# An antibody Fv against a cyanobacterial PIN domain

This site on a PIN domain-containing protein from Cyanophyceae posed a mixed chemical problem. Its helices displayed methionines, leucines and a phenylalanine beside charges of both signs, while a neighbouring loop offered a proline and exposed backbone. A binder had to cover the hydrophobic surface without stranding the polar groups around it.

The target sequence: MADKIFIDTAAWIALLNSRDALHDKARLIMDNLMKQKHPLITTEFVLMEVADAISSPTVRSKTIDFIDNLLSLPILLIIPASQDLWKAGWQFYKQRPDKEWGLTESVL

The starting Fv: VH: QVQLQESGGGLVQPRGSLKLSCAASGFDFDYYWMNWVRQAPGKGLEWVARINLKSLGYATYYADSVRDRFTISRDDSQSMLYLQMNNLKTEDTGIYYCVRDWLGYDDQYWGQGTTLTVSS VL: DIQLTQSPSSLAVSAGEKVTMNCKSSQNLLFILLEKDLLAWYRQKPGQSPKLLIYWASDRASGVPDRFTGSGSGTDFTLTISSVQAEDLAVYYCKQGNPRPTFGGGTKLEIK

Computed backbone of the complex, before any changes:
């Protein structure tokens, strides 16, 4: 069983923002992953970060369409935001002070 | 080798019901979106319904012309796709194709179709 | 739903001629994640199931001869057959996907 690839905020922004230095590379990698049917995972928390990062009125409709495209991907599992998931991730975060992980990584 | 075999077509009276089946083999059925597409005699292609993967909650989508009358379903353990058709109308007459899909990539397959005739 | 309008509805050409047919969408078909248009072309020969020719607007499906070319973007798309052969007698359909796919009305190609 192939391991799922987690896609973080920076990776989504590289895909969405055509001016990102890694935009073309990220797009080619994503196309290849989809052709191979490689399992992908992200979270609603990550997608909220993407929306917050690219939320100006001039690009809002593109950001909305981008996130709507993600909701239709058959290989992408989007882990829902939930109070239970938040609480579990927060307890895990507090118990791992020796890690450099952020809160988003902890709720995985 | 990939195979899609539709069955269950036939002659039905208006307002009747019929259930179509599609047996899939030769691939991992549960990794694909599945669709029904129909074609009335001498007419073009019309998408009817789609059912998504288990990982996406088996979300279903229907053409407006069949909404509330048709139900698409799947059984991943048996590699079967179904279309329950209720309250049939004469305009539902046509060939019904079972279609494997993968986000519009070159990984599609069409069955040979099964014929439904709705007539008195 | 997204409407696809194909033109012409039919045409007849001699073998060896170039054929161009069009598909116009009521909405932009760009799939932003991949920066590709989610538009496909199918060929349906008489008495047969449809066969995929072009996907993502311009990518040729496996086994499809290179005389078939898809082009266009956004709302305007074209299928071109550079040198028509007798076996190309068929009806050609464009299709947009996700989540509610729709087909164009078709273009019937006849060979004189």
């Amino acid at each position: 069983m192939a391991d799922k690839i987690f896609i973080d905020t920076a990776a989504w922004i590289a895909l969405l923002n055509s001016r990102d230095a890694l935009h073309d590379k990220a797009r080619l990698i994503m196309d290849n992953l989809m052709k191979q049917k490689h399992p992908l995972i992200t979270t609603e928390f990550v997608l909220m970060e993407v929306a917050d990062a690219i939320s100006s009125p001039t690009v809002r409709s593109k950001t909305i369409d981008f996130i709507d495209n993600l909701l239709s991907l058959p290989i992408l599992l989007i882990i829902p935001a939930s109070q239970d998931l938040w609480k579990a991730g927060w307890q895990f975060y507090k118990q791992r002070p020796d890690k450099e992980w952020g809160l988003t990584e902890s709720v995985l | 080798q990939v195979q899609l075999q539709e069955s269950g077509g036939g002659l039905v009276q208006p307002r009747g019901s019929l259930k179509l089946s599609c047996a899939a083999s030769g691939f991992d059925f549960d990794y694909y979106w599945m669709n029904w597409v129909r074609q009335a005699p001498g007419k073009g292609l019309e998408w009817v319904a789609r059912i998504n993967l288990k990982s996406l909650g088996y979300a279903t989508y229907y053409a407006d012309s069949v909404r509330d009358r048709f139900t698409i379903s799947r059984d991943d353990s048996q590699s079967m796709l179904y279309l329950q058709m209720n309250n049939l109308k004469t305009e539902d007459t046509g060939i019904y194709y079972c279609v494997r899909d993968w986000l519009g990539y070159d990984d599609q397959y069409w069955g040979q179709g099964t014929t439904l005739t709705v007539s008195s | 739903d997204i409407q696809l309008t194909q033109s012409p509805s039919s045409l007849a050409v001699s073998a060896g001629e170039k054929v161009t047919m069009n598909c116009k969408s009521s909405q932009n078909l760009l799939f932003i994640l991949l920066e590709k248009d989610l538009l496909a072309w199918y060929r349906q020969k008489p008495g047969q199931s449809p066969k995929l020719l072009i996907y993502w607007a311009s990518d040729r499906a496996s086994g499809v001869p290179d005389r078939f070319t898809g082009s266009g973007s956004g709302t305007d798309f074209t299928l071109t057959i550079s040198s028509v052969q007798a076996e190309d007698l068929a009806v050609y359909y464009c299709k947009q996907g996700n989540p509610r796919p729709t087909f164009g009305g078709g273009t019937k190609l006849e060979i004189k």

Nothing here was made or assayed, so every structure and binding effect is a prediction. Binder residues carry HC or LC, for heavy or light chain, and are numbered sequentially along each chain; unprefixed residues belong to the target. A script built each candidate by mutating the incumbent, the best design so far, and the two were then compared.

## CDR-H3 and CDR-L1

The first candidate combined HC p.Trp102Gln with LC p.Phe31Asp and was predicted to bind far more weakly. HC Trp102 had hydrogen-bonded to the Met34 backbone and rested against Lys37, Pro74 and Ile75, while LC Phe31 had covered Asn69 and Leu73. The candidate could not be placed reliably. Trading aromatic rings for smaller polar groups probably sacrificed buried surface, though neither mutation could be blamed separately.

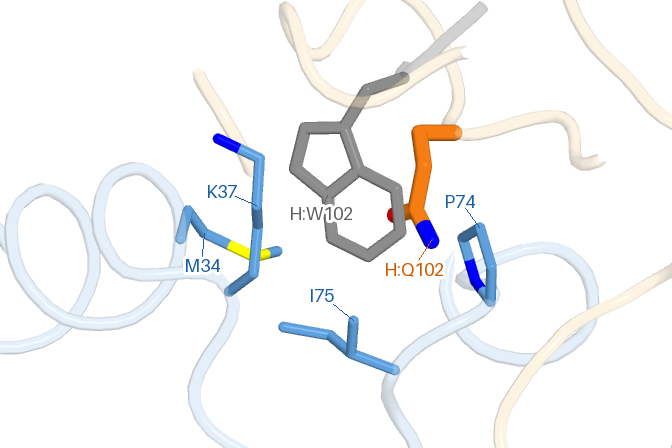
HC p.Trp102Gln near Met34, Lys37, Pro74 and Ile75, with the old side chain gray, the new one orange and target residues blue. Here and below, any dashes link polar atoms that lie close in one sampled model; only those that persist from model to model count as bonds in the text.

Together, HC p.Asp107Thr and LC p.Glu35Lys were predicted to destabilize the complex severely. HC Asp107 had formed a salt bridge with Lys37; LC Glu35 had formed another with Arg27 and hydrogen-bonded to His23. No dependable binding geometry emerged. Threonine removed a complementary charge, and lysine presumably brought a repulsive one toward Arg27.

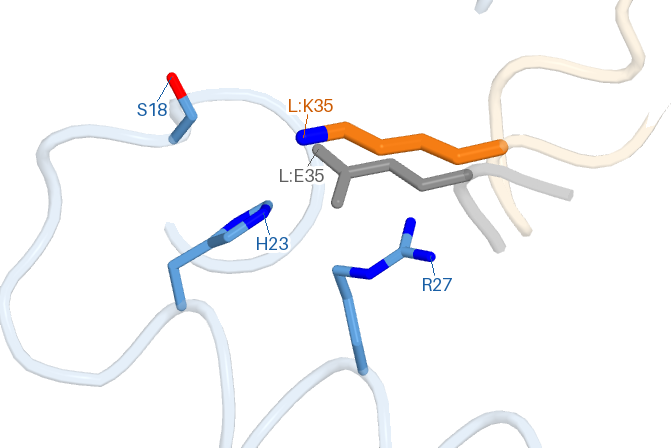
LC p.Glu35Lys beside Ser18, His23 and Arg27.

On its own, LC p.Phe31Glu made binding less likely, by the model. The ring that had lain over Asn69 and Leu73 was gone, and the candidate's position was uncertain. A carboxylate is costly to strip of water and probably made a poor neighbour for leucine.

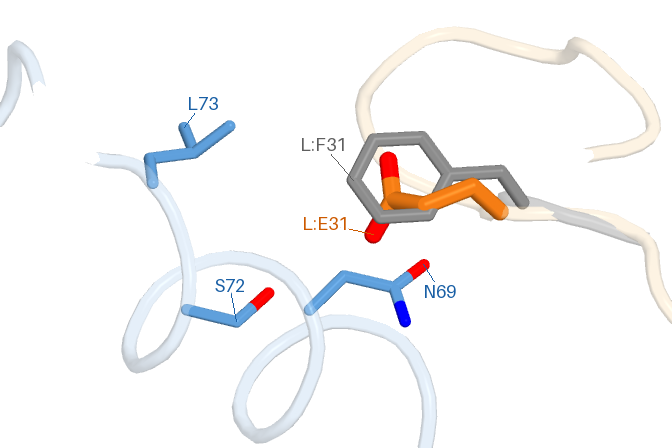
LC p.Phe31Glu near Asn69, Ser72 and Leu73, with the candidate overlaid on the incumbent's pose.

With LC p.Ile32Val and LC p.Asn98Ser, the modelled interface improved, and this candidate became the incumbent. Although one carbon smaller, LC Val32 kept isoleucine's contacts with Lys62 and Phe66 and its backbone hydrogen bond to Asn69. Neighbouring LC Leu33 gained a backbone hydrogen bond to Asn69, suggesting that the loop sat better against the helix. LC position 98 had no persistent target contact in either form, but an indirect contribution could not be excluded.

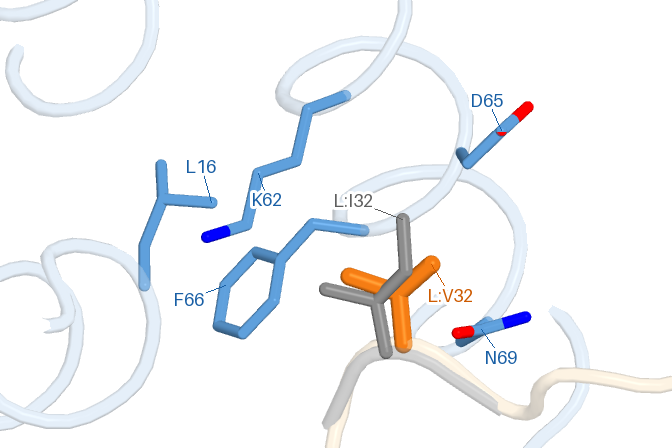
LC p.Ile32Val among Leu16, Lys62, Asp65, Phe66 and Asn69.

## CDR-H2 and the Pro74 loop

Pairing HC p.Ser55Ile with LC p.Lys36Asn was predicted to impair binding greatly. In the incumbent, HC Ser55 hydrogen-bonded to the Pro74 backbone; isoleucine, lacking a hydroxyl, lay against Lys4 and Pro39 instead. LC Asn36 could not replace lysine's salt bridge to Asp31. HC Asn52 picked up a hydrogen bond to the Pro74 backbone and HC Leu56 reached Ile75 and Leu77, but HC Leu53 and HC Trp102 lost Pro74. The rearrangement apparently cost more than it returned.

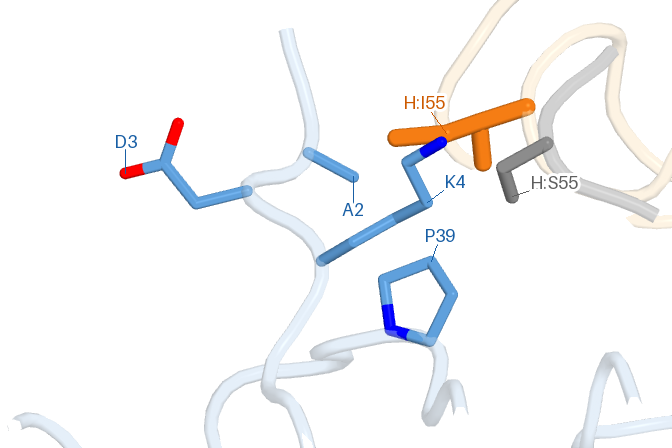
HC p.Ser55Ile near Ala2, Asp3, Lys4 and Pro39, with the incumbent overlaid on the candidate's pose.

HC p.Trp33Leu with HC p.Leu56Tyr left predicted binding essentially unchanged, so the incumbent stayed. HC Leu33 only grazed Pro74, which tryptophan had covered. HC Tyr56 gave up leucine's Pro74 contact but met Ile75 and Leu76 and hydrogen-bonded to the Ile75 backbone, while HC Tyr105 added contact with Asp31. Gains and losses may have cancelled.

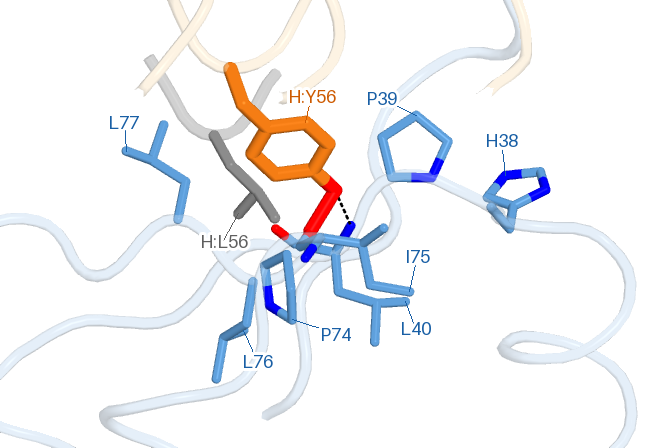
HC p.Leu56Tyr near His38 to Leu40 and Pro74 to Leu77, with the incumbent overlaid on the candidate's pose.

## The helix bearing Asp31 and Met34

The single mutation HC p.Tyr105Arg left the Fv much less likely to bind, by the model. Tyrosine had hydrogen-bonded to Asp31 while lying against Met34 and Lys35. Arginine might in principle pair with Asp31, but no trustworthy pose was found. Losing the ring and adding positive charge near Lys35 were plausible causes.

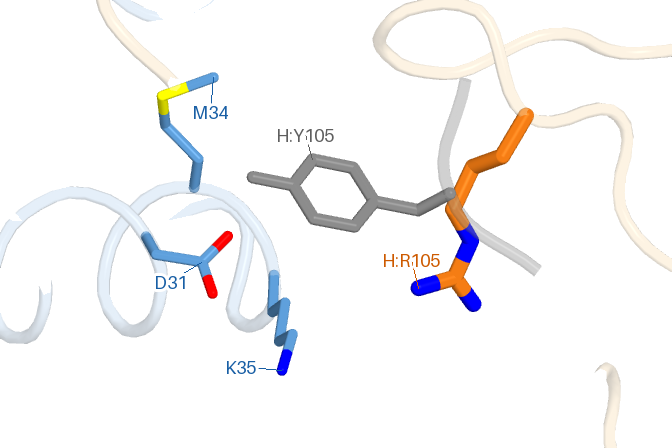
HC p.Tyr105Arg near Asp31, Met34 and Lys35, with the candidate overlaid on the incumbent's pose.

The modelled interface deteriorated sharply with HC p.Tyr32Trp and LC p.Leu34Tyr. HC Tyr32 had leaned on Lys37, and LC Leu34 had nestled against Met30, Asp31 and Met34. Both replacements were bulkier, so either might have crowded the site, but the candidate's placement was too doubtful to tell.

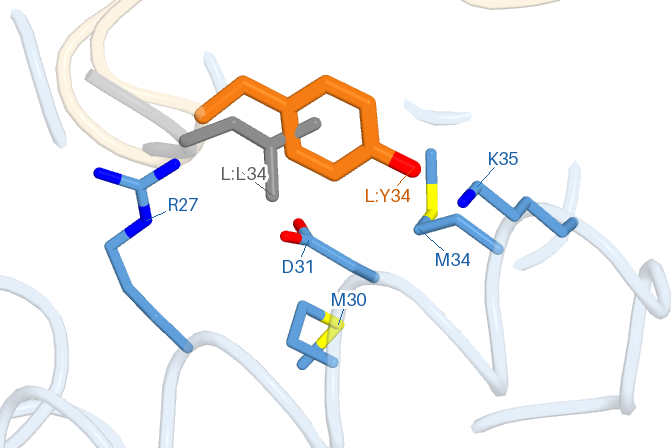
LC p.Leu34Tyr beside Arg27, Met30, Asp31, Met34 and Lys35.

## CDR-H1 and CDR-H2

HC p.Leu53Pro was predicted to stabilize the complex and was carried forward. Proline itself only brushed Pro74, where leucine had made fuller contact, and HC Tyr31 lost touch with Met1. However, HC Ser55 now rested against Pro74 as well as hydrogen-bonding to it, and HC Leu56 reached Ser72. Because proline restricts backbone rotation, it may have held the loop in a shape that presented its neighbours better.

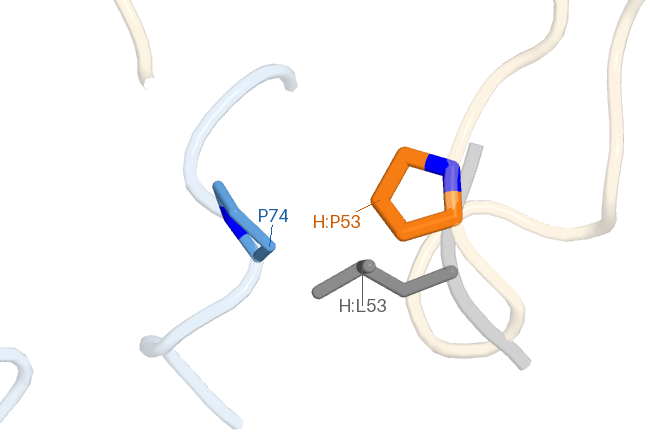
HC p.Leu53Pro next to Pro74.

A candidate carrying HC p.Tyr32Glu and HC p.Ser55Ile was predicted to bind much more weakly. HC Glu32 kept tyrosine's contact with Lys37 and added a salt bridge, yet HC Ile55 again lost the Pro74 hydrogen bond and lay against Pro39. HC Leu56 exchanged Ser72 and Pro74 for Ile75, HC Trp33 gained Lys37 and Ile75, and HC Leu103 left Met34. Both isoleucine candidates thus shifted CDR-H2, suggesting that the serine helped position it, although each carried a second mutation.

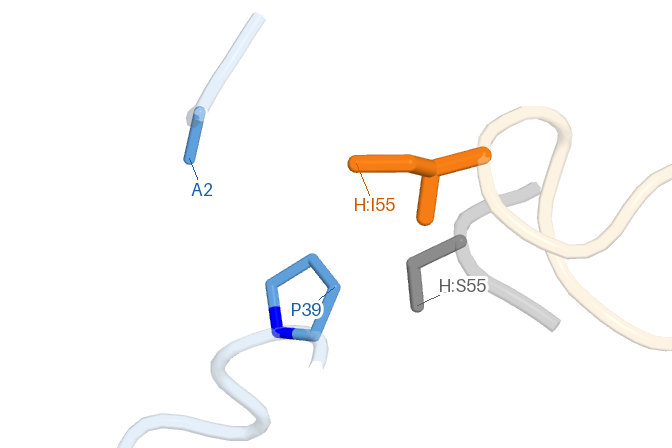
HC p.Ser55Ile near Ala2 and Pro39, with the incumbent overlaid on the candidate's pose.

## Where the two chains meet the helices

Combining HC p.Tyr105Trp with LC p.Phe31Asn was predicted to destabilize the complex greatly. HC Tyr105 had engaged Asp31, Met34 and Lys35, and LC Phe31 had covered Asn69; the candidate had no well-defined pose. The larger indole may not have reproduced the phenol's geometry, and asparagine was another polar substitute for the LC ring. Their effects could not be separated.

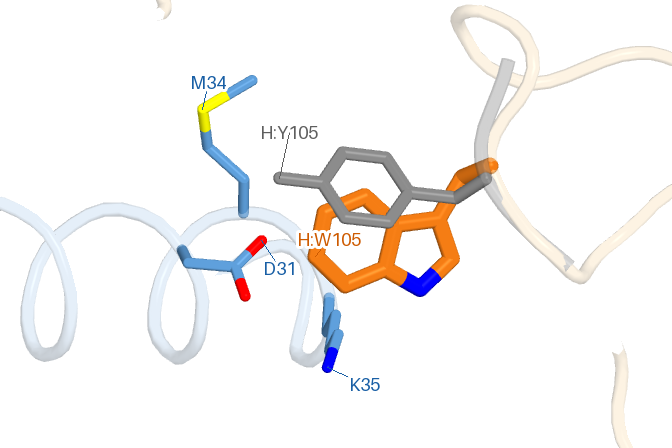
HC p.Tyr105Trp near Asp31, Met34 and Lys35, with the candidate overlaid on the incumbent's pose.

HC p.Tyr105Leu plus LC p.Leu33Ile made binding far less likely, by the model. HC Leu105 retained none of tyrosine's contacts. LC Ile33 still touched Phe66, Asn69 and Leu70, but lost Met30, Leu73 and the backbone hydrogen bond to Asn69; branching nearer the backbone may have spoiled its fit. HC Leu103 slipped from Met34 to Pro74, LC Phe31 gained Leu73, and CDR-H2 lost the contacts acquired with its proline.

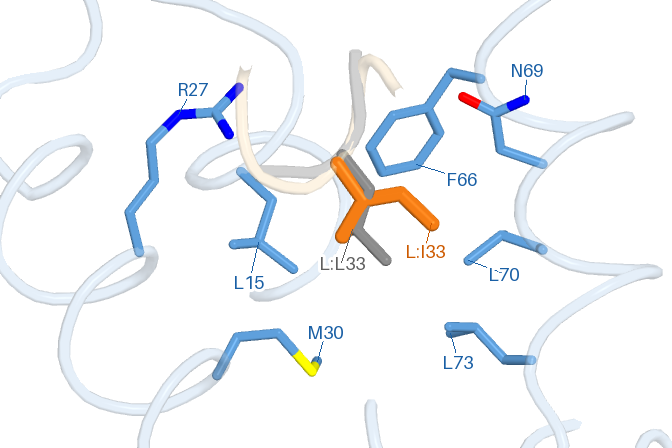
LC p.Leu33Ile among Leu15, Arg27, Met30, Phe66, Asn69, Leu70 and Leu73.

Removing hydroxyls through HC p.Tyr105Phe and LC p.Tyr55Phe was predicted to impair binding. HC Phe105 kept Lys35 but lost Met34 and the Asp31 hydrogen bond. LC Phe31 gained Leu73, whereas HC Leu103 left Met34, and LC Leu33 and LC Leu34 left Met30. LC position 55, in the framework, made no lasting target contact either way. The missing bond to Asp31 was the likelier cause, and the milder penalty than with other HC Tyr105 replacements suggested that ring shape mattered too.

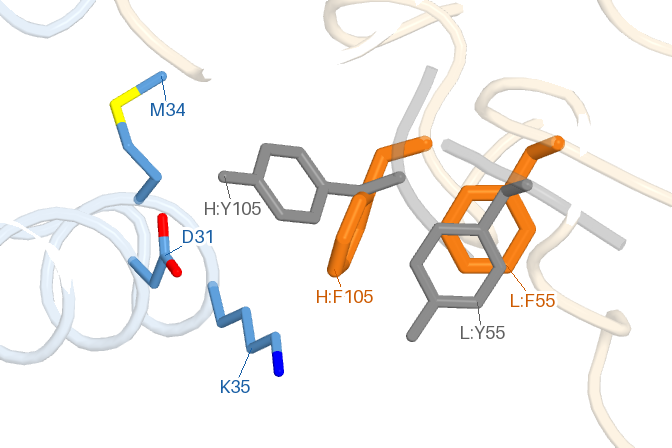
HC p.Tyr105Phe and LC p.Tyr55Phe, drawn with Asp31, Met34 and Lys35.

## The stretch from Ser72 to Pro74

With HC p.Trp33Tyr and HC p.Asn52Asp, the Fv was predicted to bind more tightly and became the incumbent. HC Tyr33 preserved tryptophan's contact with Pro74 and added a hydrogen bond to the Ser72 backbone, while HC Leu103 gained Leu73 and Pro74. HC position 52 had no consistent target contact before or after. A ring against proline with a hydroxyl reaching backbone offered a reasonable explanation, but the aspartate might also have helped by shaping CDR-H2.

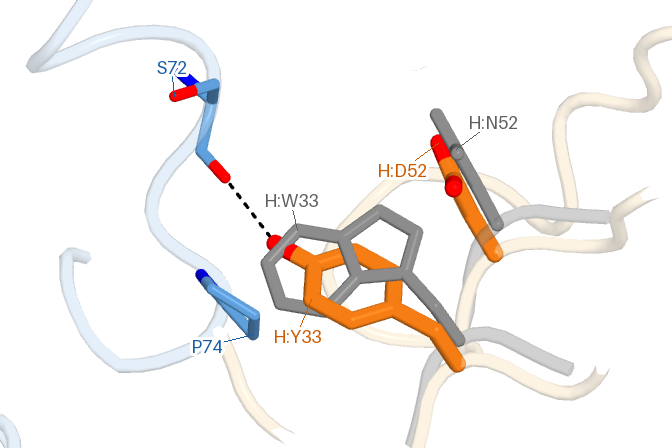
HC p.Trp33Tyr and HC p.Asn52Asp, drawn with Ser72 and Pro74.

HC p.Leu103Ile made no appreciable difference to predicted binding and was not kept. Isoleucine touched Met34, Leu73 and Pro74 just as leucine had, suggesting that this patch accepted either branching pattern.

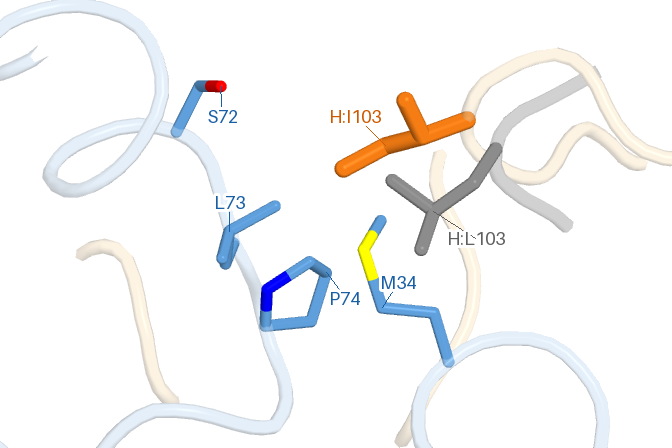
HC p.Leu103Ile beside Met34, Ser72, Leu73 and Pro74.

## The whole interface

The best design carried HC p.Trp33Tyr, HC p.Asn52Asp, HC p.Leu53Pro, LC p.Ile32Val and LC p.Asn98Ser. It was predicted to bind far more tightly than the start, with a confidently modelled interface.

The final Fv: VH: QVQLQESGGGLVQPRGSLKLSCAASGFDFDYYYMNWVRQAPGKGLEWVARIDPKSLGYATYYADSVRDRFTISRDDSQSMLYLQMNNLKTEDTGIYYCVRDWLGYDDQYWGQGTTLTVSS VL: DIQLTQSPSSLAVSAGEKVTMNCKSSQNLLFVLLEKDLLAWYRQKPGQSPKLLIYWASDRASGVPDRFTGSGSGTDFTLTISSVQAEDLAVYYCKQGSPRPTFGGGTKLEIK

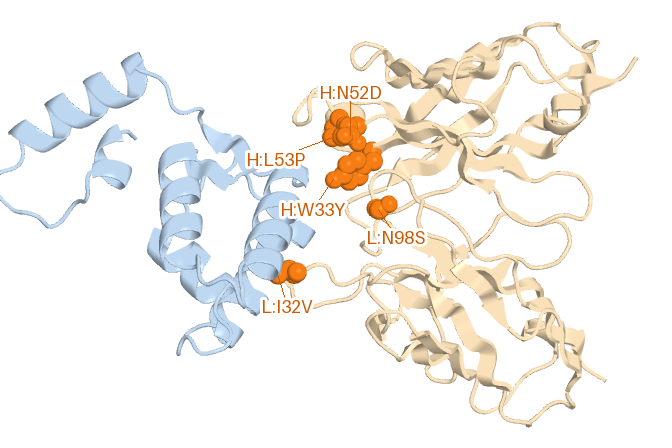
The final complex, with the target pale blue, the binder pale orange and side chains differing from the start as orange spheres.

The predictions favored a hydrophobic centre with precisely placed polar partners. On the helices, that meant leucines at LC 33 and LC 34 over Met30 and its neighbours, compact valine at LC 32 against Phe66, and phenylalanine at LC 31 against Asn69. In CDR-H3, it meant tryptophan at HC 102, leucine or isoleucine at HC 103, and tyrosine at HC 105 to cover Met34 while bonding to Asp31. Around Pro74, they favored tyrosine at HC 33 and serine at HC 55 to meet target backbone, with proline at HC 53. The preferred designs also kept LC Glu35 opposite Arg27, LC Lys36 opposite Asp31 and HC Asp107 opposite Lys37.

The clearest things to avoid, by the model, were an acidic residue at LC 31 and replacement of HC Tyr105. Evidence from paired mutations also argued against breaking the charge pairs, placing isoleucine at HC 55 or LC 33, substituting glutamine for HC Trp102, and enlarging HC Tyr32 or LC Leu34.